The starting design is a nanobody (VHH) with no settled position on its target, a NUMOD4 domain-containing protein from Streptomyces. All structures and binding effects described here are computed predictions, not experimental measurements.

Starting nanobody: AVQLQASGGGFVQPGGSLRLSCAASGFTFGLYSMGWFRQAPGKEREFVSSISLDGLRTNYADSVKGRFTISRDNSKNTVYLQMNSLRAEDTATYYCAKKERNGGGPASFYWGQGTQVTVSS

Target, possibly one domain of the full protein: MRIGGGDRMSQPVITEEWRKIPGFKPIYEVSNFGEVRSWGHLAQGRTLNVRLHSVTGLPEVRVARKGQRGCRAEYVHKLVALAFPEEEK

Predicted complex (target, then binder):
Amino acid sequence: MRIGGGDRMSQPVITEEWRKIPGFKPIYEVSNFGEVRSWGHLAQGRTLNVRLHSVTGLPEVRVARKGQRGCRAEYVHKLVALAFPEEEK
Amino acid sequence: AVQLQASGGGFVQPGGSLRLSCAASGFTFGLYSMGWFRQAPGKEREFVSSISLDGLRTNYADSVKGRFTISRDNSKNTVYLQMNSLRAEDTATYYCAKKERNGGGPASFYWGQGTQVTVSS
Repeated sequence: MRIGGGDRMSQPVITEEWRKIPGFKPIYEVSNFGEVRSWGHLAQGRTLNVRLHSVTGLPEVRVARKGQRGCRAEYVHKLVALAFPEEEK
Repeated sequence: AVQLQASGGGFVQPGGSLRLSCAASGFTFGLYSMGWFRQAPGKEREFVSSISLDGLRTNYADSVKGRFTISRDNSKNTVYLQMNSLRAEDTATYYCAKKERNGGGPASFYWGQGTQVTVSS
């Protein structure tokens, strides 16, 4: 039985692409799968917690823009759109 | 525990259509990207399609682009795969998959039991 991690050796190779997010601190990256990670001192590439907005039901993460003190909730889809603008329609 | 229940497989003639469904439980569905993989006898499992956690971004293997459509309904915790213009080469066991959060490297998935699709005249 495969729980939690799957069978990595038998999985097809699929590329998860990560890019920095324009307008946000350079420690943050978002993937083409909509996951956000931080390279901040303690995070070391750790994937950030994603929460659903209580009203809209859309996924959010807490990140900081360049020059901003502290983190604020941002919609994941906005971050993906900023980092992957060629995939917008 | 995470459970992924794929269904909707069957026998179909070439050129036909099938719609697969995957009921998910044991995790917060809307927080995870989902996908479909398939495995034919004697072949390695291959990626078919994926969909982002909010449903707005999709990916497809080149072999299925234009014929298959992935979708999700987060209110029903369900992922779908609409398969049109089916070919004999699409014959396989299809697996619904949950994207793991691992931060880097090749994408990693957890998958459940599969559903059989057989395309034959």

Residues are numbered sequentially along each chain, not by an antibody scheme. Every mutation is in the nanobody.

Q: How does a mutant with L53W in CDR2 and N102K, S108Y and F109G in CDR3 compare with the start?

A: It is predicted to bind worse. Neither design can be placed reliably, so contacts cannot explain why.

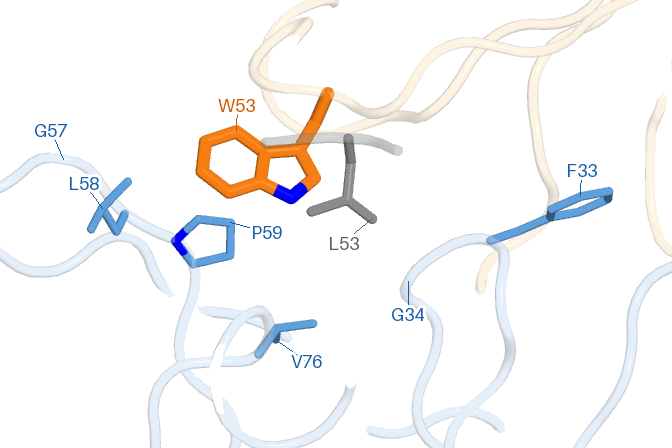
L53W near target F33, G34 and P59, with the old side chain gray, the new one orange and target residues blue. The close-ups each come from a single predicted structure, whose polar contacts are dashed; a bond that most other predictions lack is treated as absent in the text.

Q: What happens with L56H in CDR2 and K99H in CDR3?

A: Computed binding goes down. Histidines replace a hydrophobic and a positive side chain, but the placement remains too uncertain to blame either change.

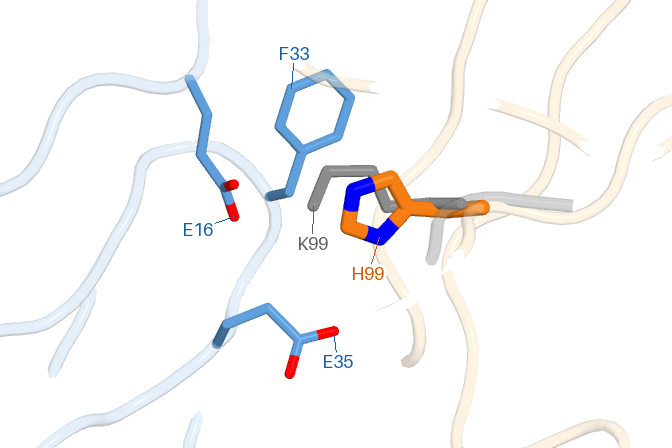
K99H with target E16, F33 and E35.

Q: How does the start respond to L31D in CDR1 plus K99P, G104R and S108E in CDR3?

A: This mutant is predicted to bind worse. Proline and the altered charges may disturb the loops, though there are no dependable contacts to judge by.

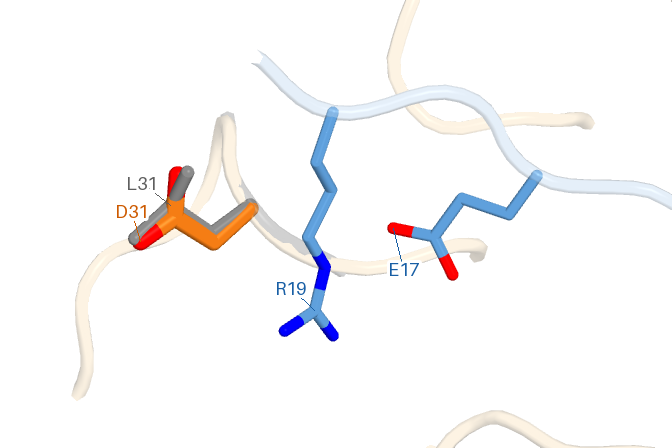
L31D near target E17 and R19, with the old binder overlaid on the new pose.

Q: What do S50M in CDR2 and S108L in CDR3 do?

A: Computed binding is essentially unchanged, and the start remains the running best. M50 rests against target F33 and L108 grazes target M9, but these hydrophobic contacts bring no evident gain.

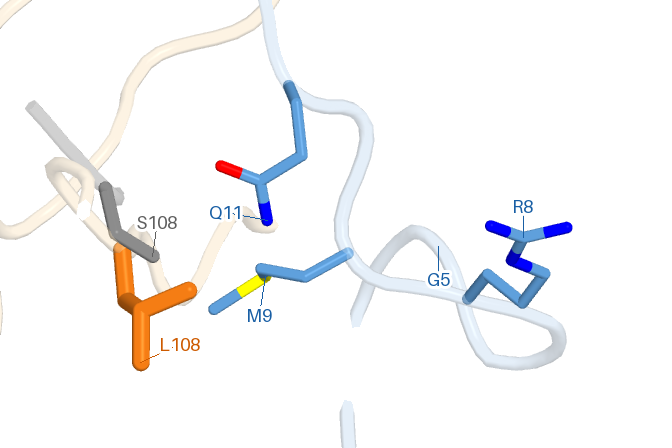
S108L with target R8, M9 and Q11.

Q: What about S52T and R57T, both in CDR2?

A: Predicted binding stays about level, so neither is kept. T52 only brushes target N32 and F33, while T57 finds no lasting partner.

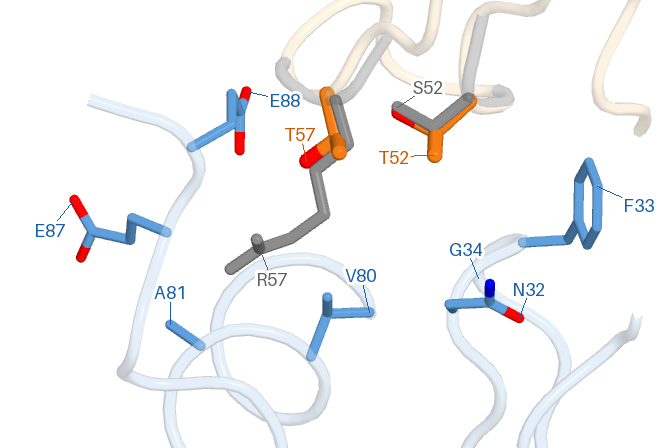
R57T and S52T with target N32, F33 and V80.

Q: How do S50A, S52I and L56F in CDR2 fare alongside S108I in CDR3?

A: Computed binding goes up sharply, making this mutant the running best. The nanobody now has a defined position: I52 packs against target F33, which A50 lightly touches, F56 lies against target H77, and I108 meets target R8. Isoleucine plausibly covers the F33 ring better than the smaller, polar serine or threonine, but no mutation can be credited alone.

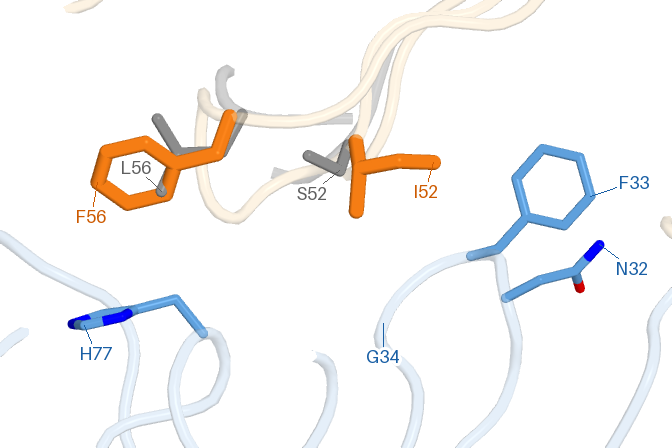
S52I and L56F with target N32, F33 and H77.

Q: On this new background, what follows from A107P and I108E in CDR3?

A: The mutant is predicted to bind worse. A107 packs against target I14 and F33, and its backbone hydrogen-bonds to target Q11 and the I14 backbone. P107 instead rests on target E16, and E108 loses the contact with target R8. Binder F37 also releases target P12, and binder F109 and W111 release target Q11. Proline lacks a backbone NH, which may help unseat this stretch.

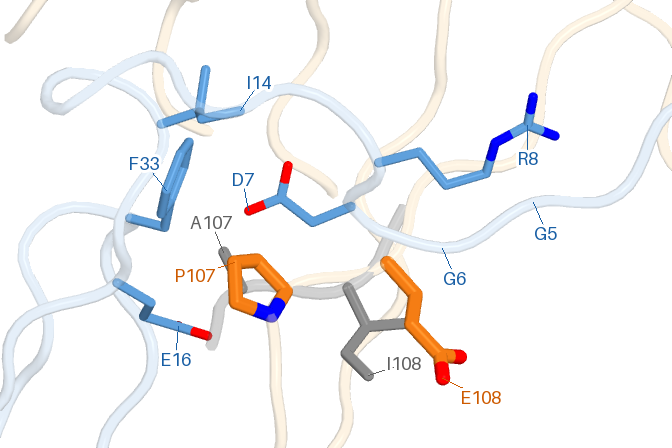
A107P and I108E with target R8, I14, E16 and F33.

Q: What is the effect of A50S and F56S in CDR2?

A: Computed binding goes up, and this mutant becomes the running best, retaining I52 and I108. The restored S50 sits more fully against target F33 than alanine does, while S56 only skims target H77. The phenylalanine's packing there therefore seems dispensable, although the two effects cannot be separated.

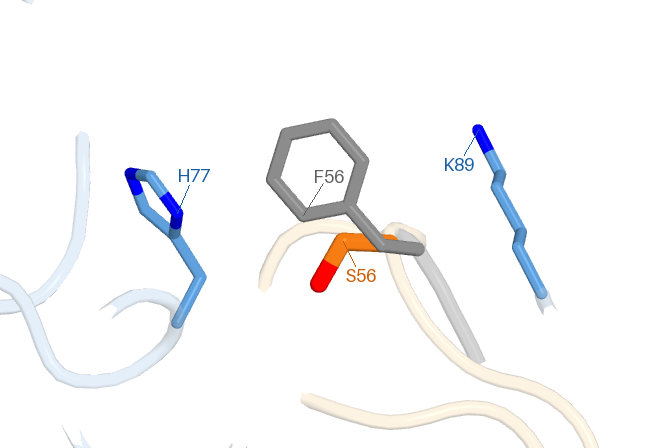
F56S with target H77 and K89.

Q: How does the running best take L53E in CDR2 and F109N in CDR3?

A: The result is predicted to bind far worse and has no reliable placement. In the running best, L53 covers target G34 and P59, while F109 packs against target F33 and hydrogen-bonds through its backbone to target Q11. Charged or polar replacements probably suit these nonpolar packing surfaces poorly.

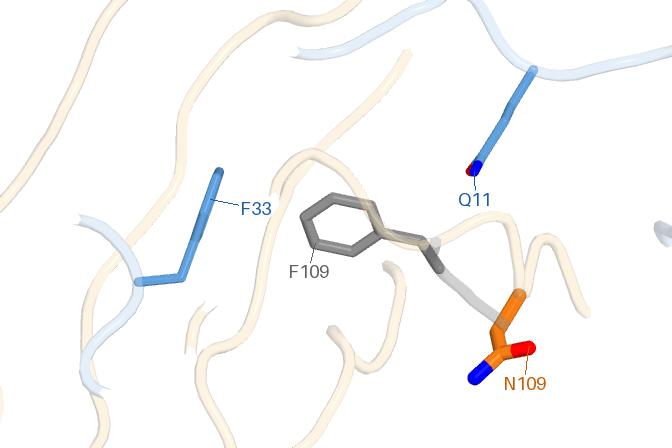
F109N near target Q11 and F33, with the mutant overlaid on the earlier pose.

Q: What comes of G30D and S33K in CDR1 with S50R and D54S in CDR2?

A: Computed binding drops steeply, and the position becomes uncertain. Beforehand, binder S33 hydrogen-bonds to the backbone of target F33, and binder S50 packs against that same residue. G30 grazes target L52 and P59, and D54 rests on target P59 and H77. Long, positive side chains may fit badly where the serines sit, though any of the mutations could contribute.

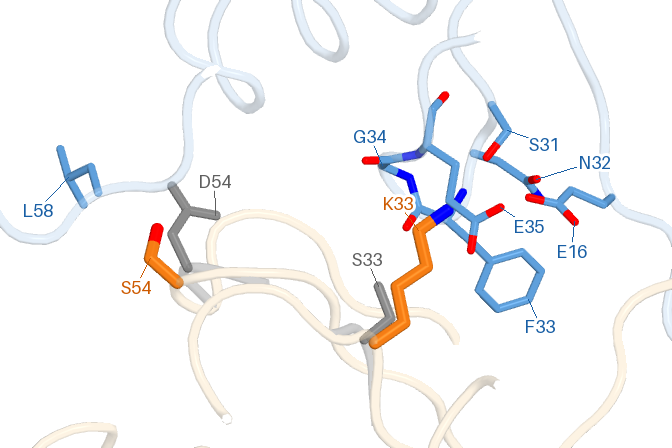
S33K and D54S near target F33, E35 and L58, with the mutant overlaid on the earlier pose.

Q: Where do T58A in CDR2 and E100D, A107Y and F109L in CDR3 lead?

A: To far worse predicted binding. Y107 still touches target I14 but lacks alanine's backbone pairing, L109 only brushes target Q11, and both lose target F33. D100 gives up a faint contact with target E35, while position 58 has no steady partner either way. Binder N59 gains a hydrogen bond to the target N32 backbone, but binder S33, G103 and P106 lose their holds on target F33, R37 and V13, respectively. A bulky tyrosine may shift the loop out of register.

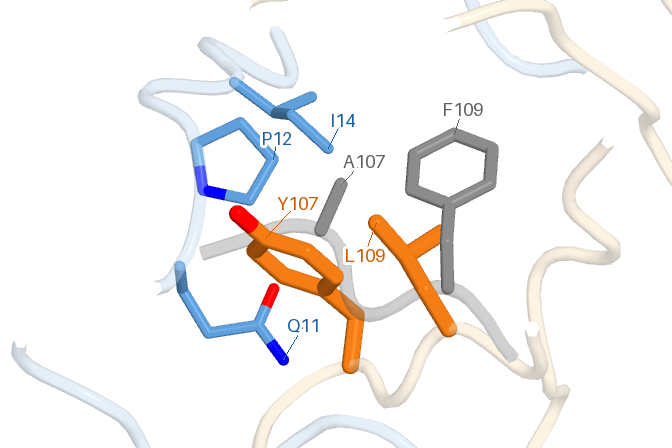
A107Y and F109L near target Q11, P12 and I14, with the old binder overlaid on the new pose.

Q: How do L53F and D54N in CDR2 perform?

A: Computed binding goes down a long way. F53 keeps leucine's contacts with target G34 and P59 and adds V76 and H77. Binder T28, L31 and Y110 gain packing as well. However, N54 leaves target P59 and scarcely reaches H77, and binder R57 loses its hydrogen bond to the target F84 backbone. The larger ring may displace its neighbours, so added contact need not mean a better fit.

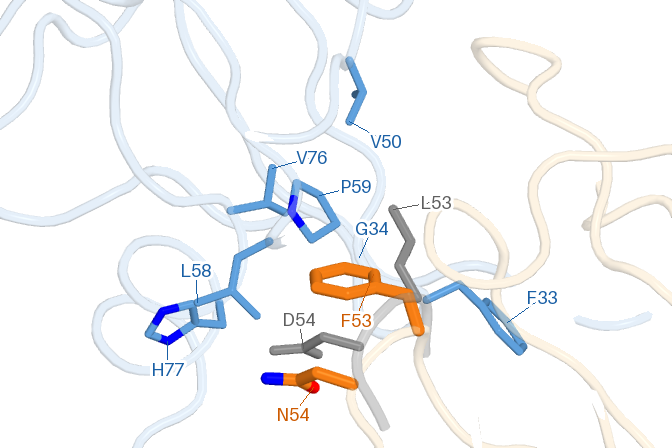
L53F and D54N with target G34, P59, V76 and H77.

Q: What changes with R101P and N102M in CDR3?

A: This mutant is predicted to bind worse. R101 lies along target E35 and V50, whereas P101 only grazes E35. M102, like asparagine, just brushes target E16 and E35, and binder P106 loses target V13. Removing a long, positive side chain beside an acidic patch is a plausible cost, as is constraining the loop.

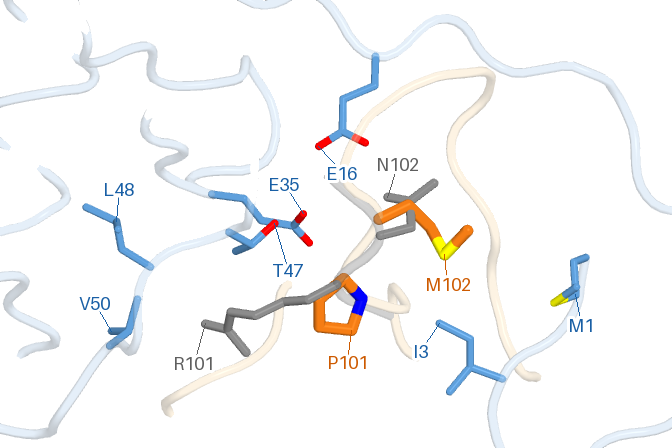
R101P and N102M with target E16, E35 and V50.

Q: What if I52V and R57W in CDR2 accompany K99N and Y110F in CDR3?

A: Predicted binding falls heavily, leaving no dependable placement. In the running best, K99 forms salt bridges with target E16 and E35 and packs against F33. I52 contacts target F33 and V80, R57 holds target F84, and Y110 has no steady partner. Neutral asparagine cannot replace the salt bridges, making K99N a likely but unproven contributor.

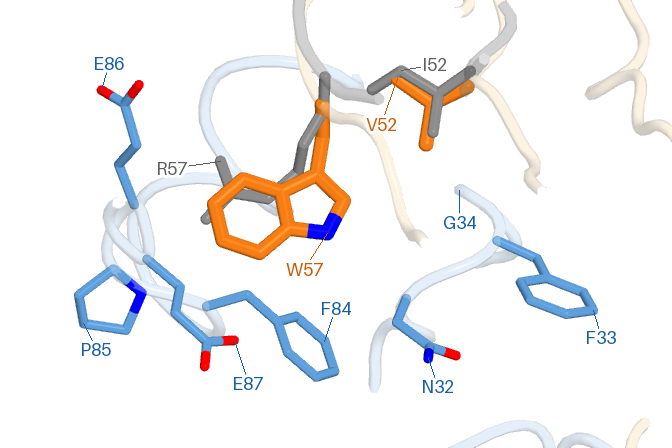
R57W and I52V with target N32, F33 and F84.

Q: How does a mutant with L53A and R57S in CDR2 and R101N and I108V in CDR3 fare?

A: It is predicted to bind far worse. A53 loses target G34 and hardly reaches P59, S57 releases target F84, N101 keeps target E35 but loses V50, and V108 drops a light touch on target Q11. Every side chain is smaller, suggesting a cumulative loss of reach.

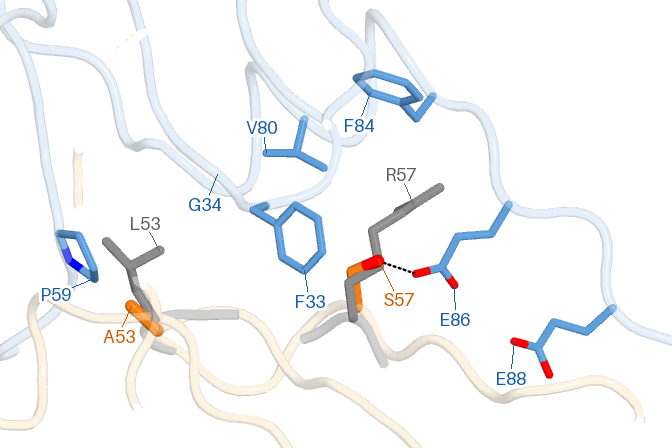
R57S and L53A with target G34, P59 and F84.

Q: What results from L53Y and S56D in CDR2 with A107P and I108S in CDR3?

A: Computed binding goes down sharply, and the nanobody has no clear position. S56 and I108 only skim target H77 and Q11 beforehand, so likelier causes are a bulky tyrosine beside target G34 and P59 and a proline disrupting the backbone pairing with target I14. Neither is tested alone.

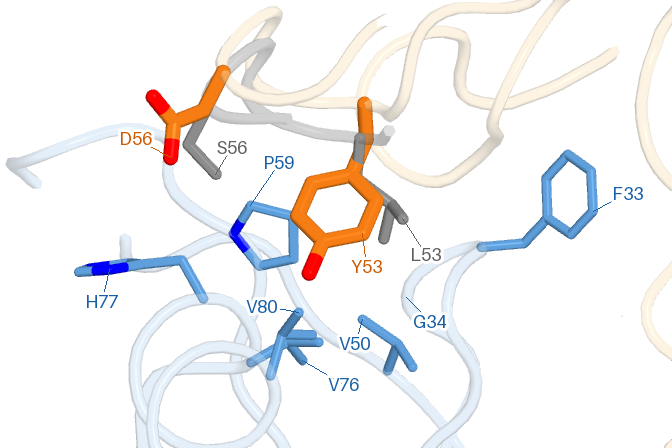
L53Y and S56D with target G34, P59 and H77.

The best design overall is the mutant produced by A50S and F56S, which differs from the start by S52I, L56S and S108I. It is predicted to bind far better than the start, with moderate confidence in the modelled interface.

Final nanobody: AVQLQASGGGFVQPGGSLRLSCAASGFTFGLYSMGWFRQAPGKEREFVSSIILDGSRTNYADSVKGRFTISRDNSKNTVYLQMNSLRAEDTATYYCAKKERNGGGPAIFYWGQGTQVTVSS

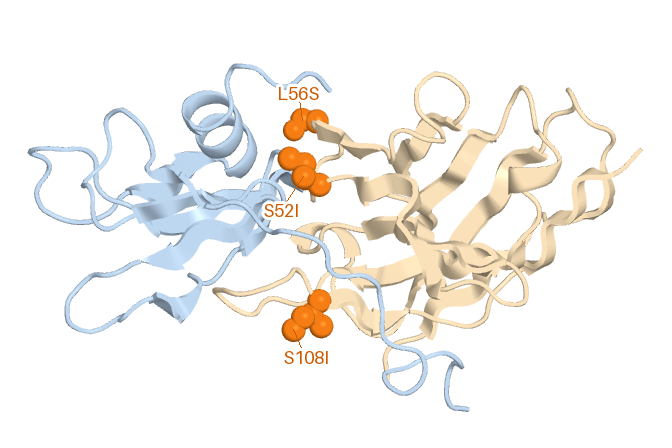
The whole final complex, with the target pale blue, the binder pale orange and side chains that differ from the start as orange spheres.

The predictions favor a binder that surrounds target F33, using hydrophobic I52 and F109 together with small S33, S50 and A107. A107 also pairs its backbone with target I14, while framework F37, R45 and F47 cover the target's P12 to I14 stretch. Positive side chains suit the acidic patch, with K99 bridging target E16 and E35 and R101 lying beside E35. In CDR2, the favored arrangement has a medium-sized leucine at 53 against target G34 and P59, D54 against target P59 and H77, and a long arginine at 57 reaching target F84. Serine suffices at 56.

Because the mutations come in groups, the cautions are inferences. The predictions disfavor proline at binder positions 99, 101 and 107, bulk at 107, and aromatic, acidic or very small residues at 53. They also argue against long, charged side chains at 33 and 50, and against giving up K99, R57 or the ring of F109.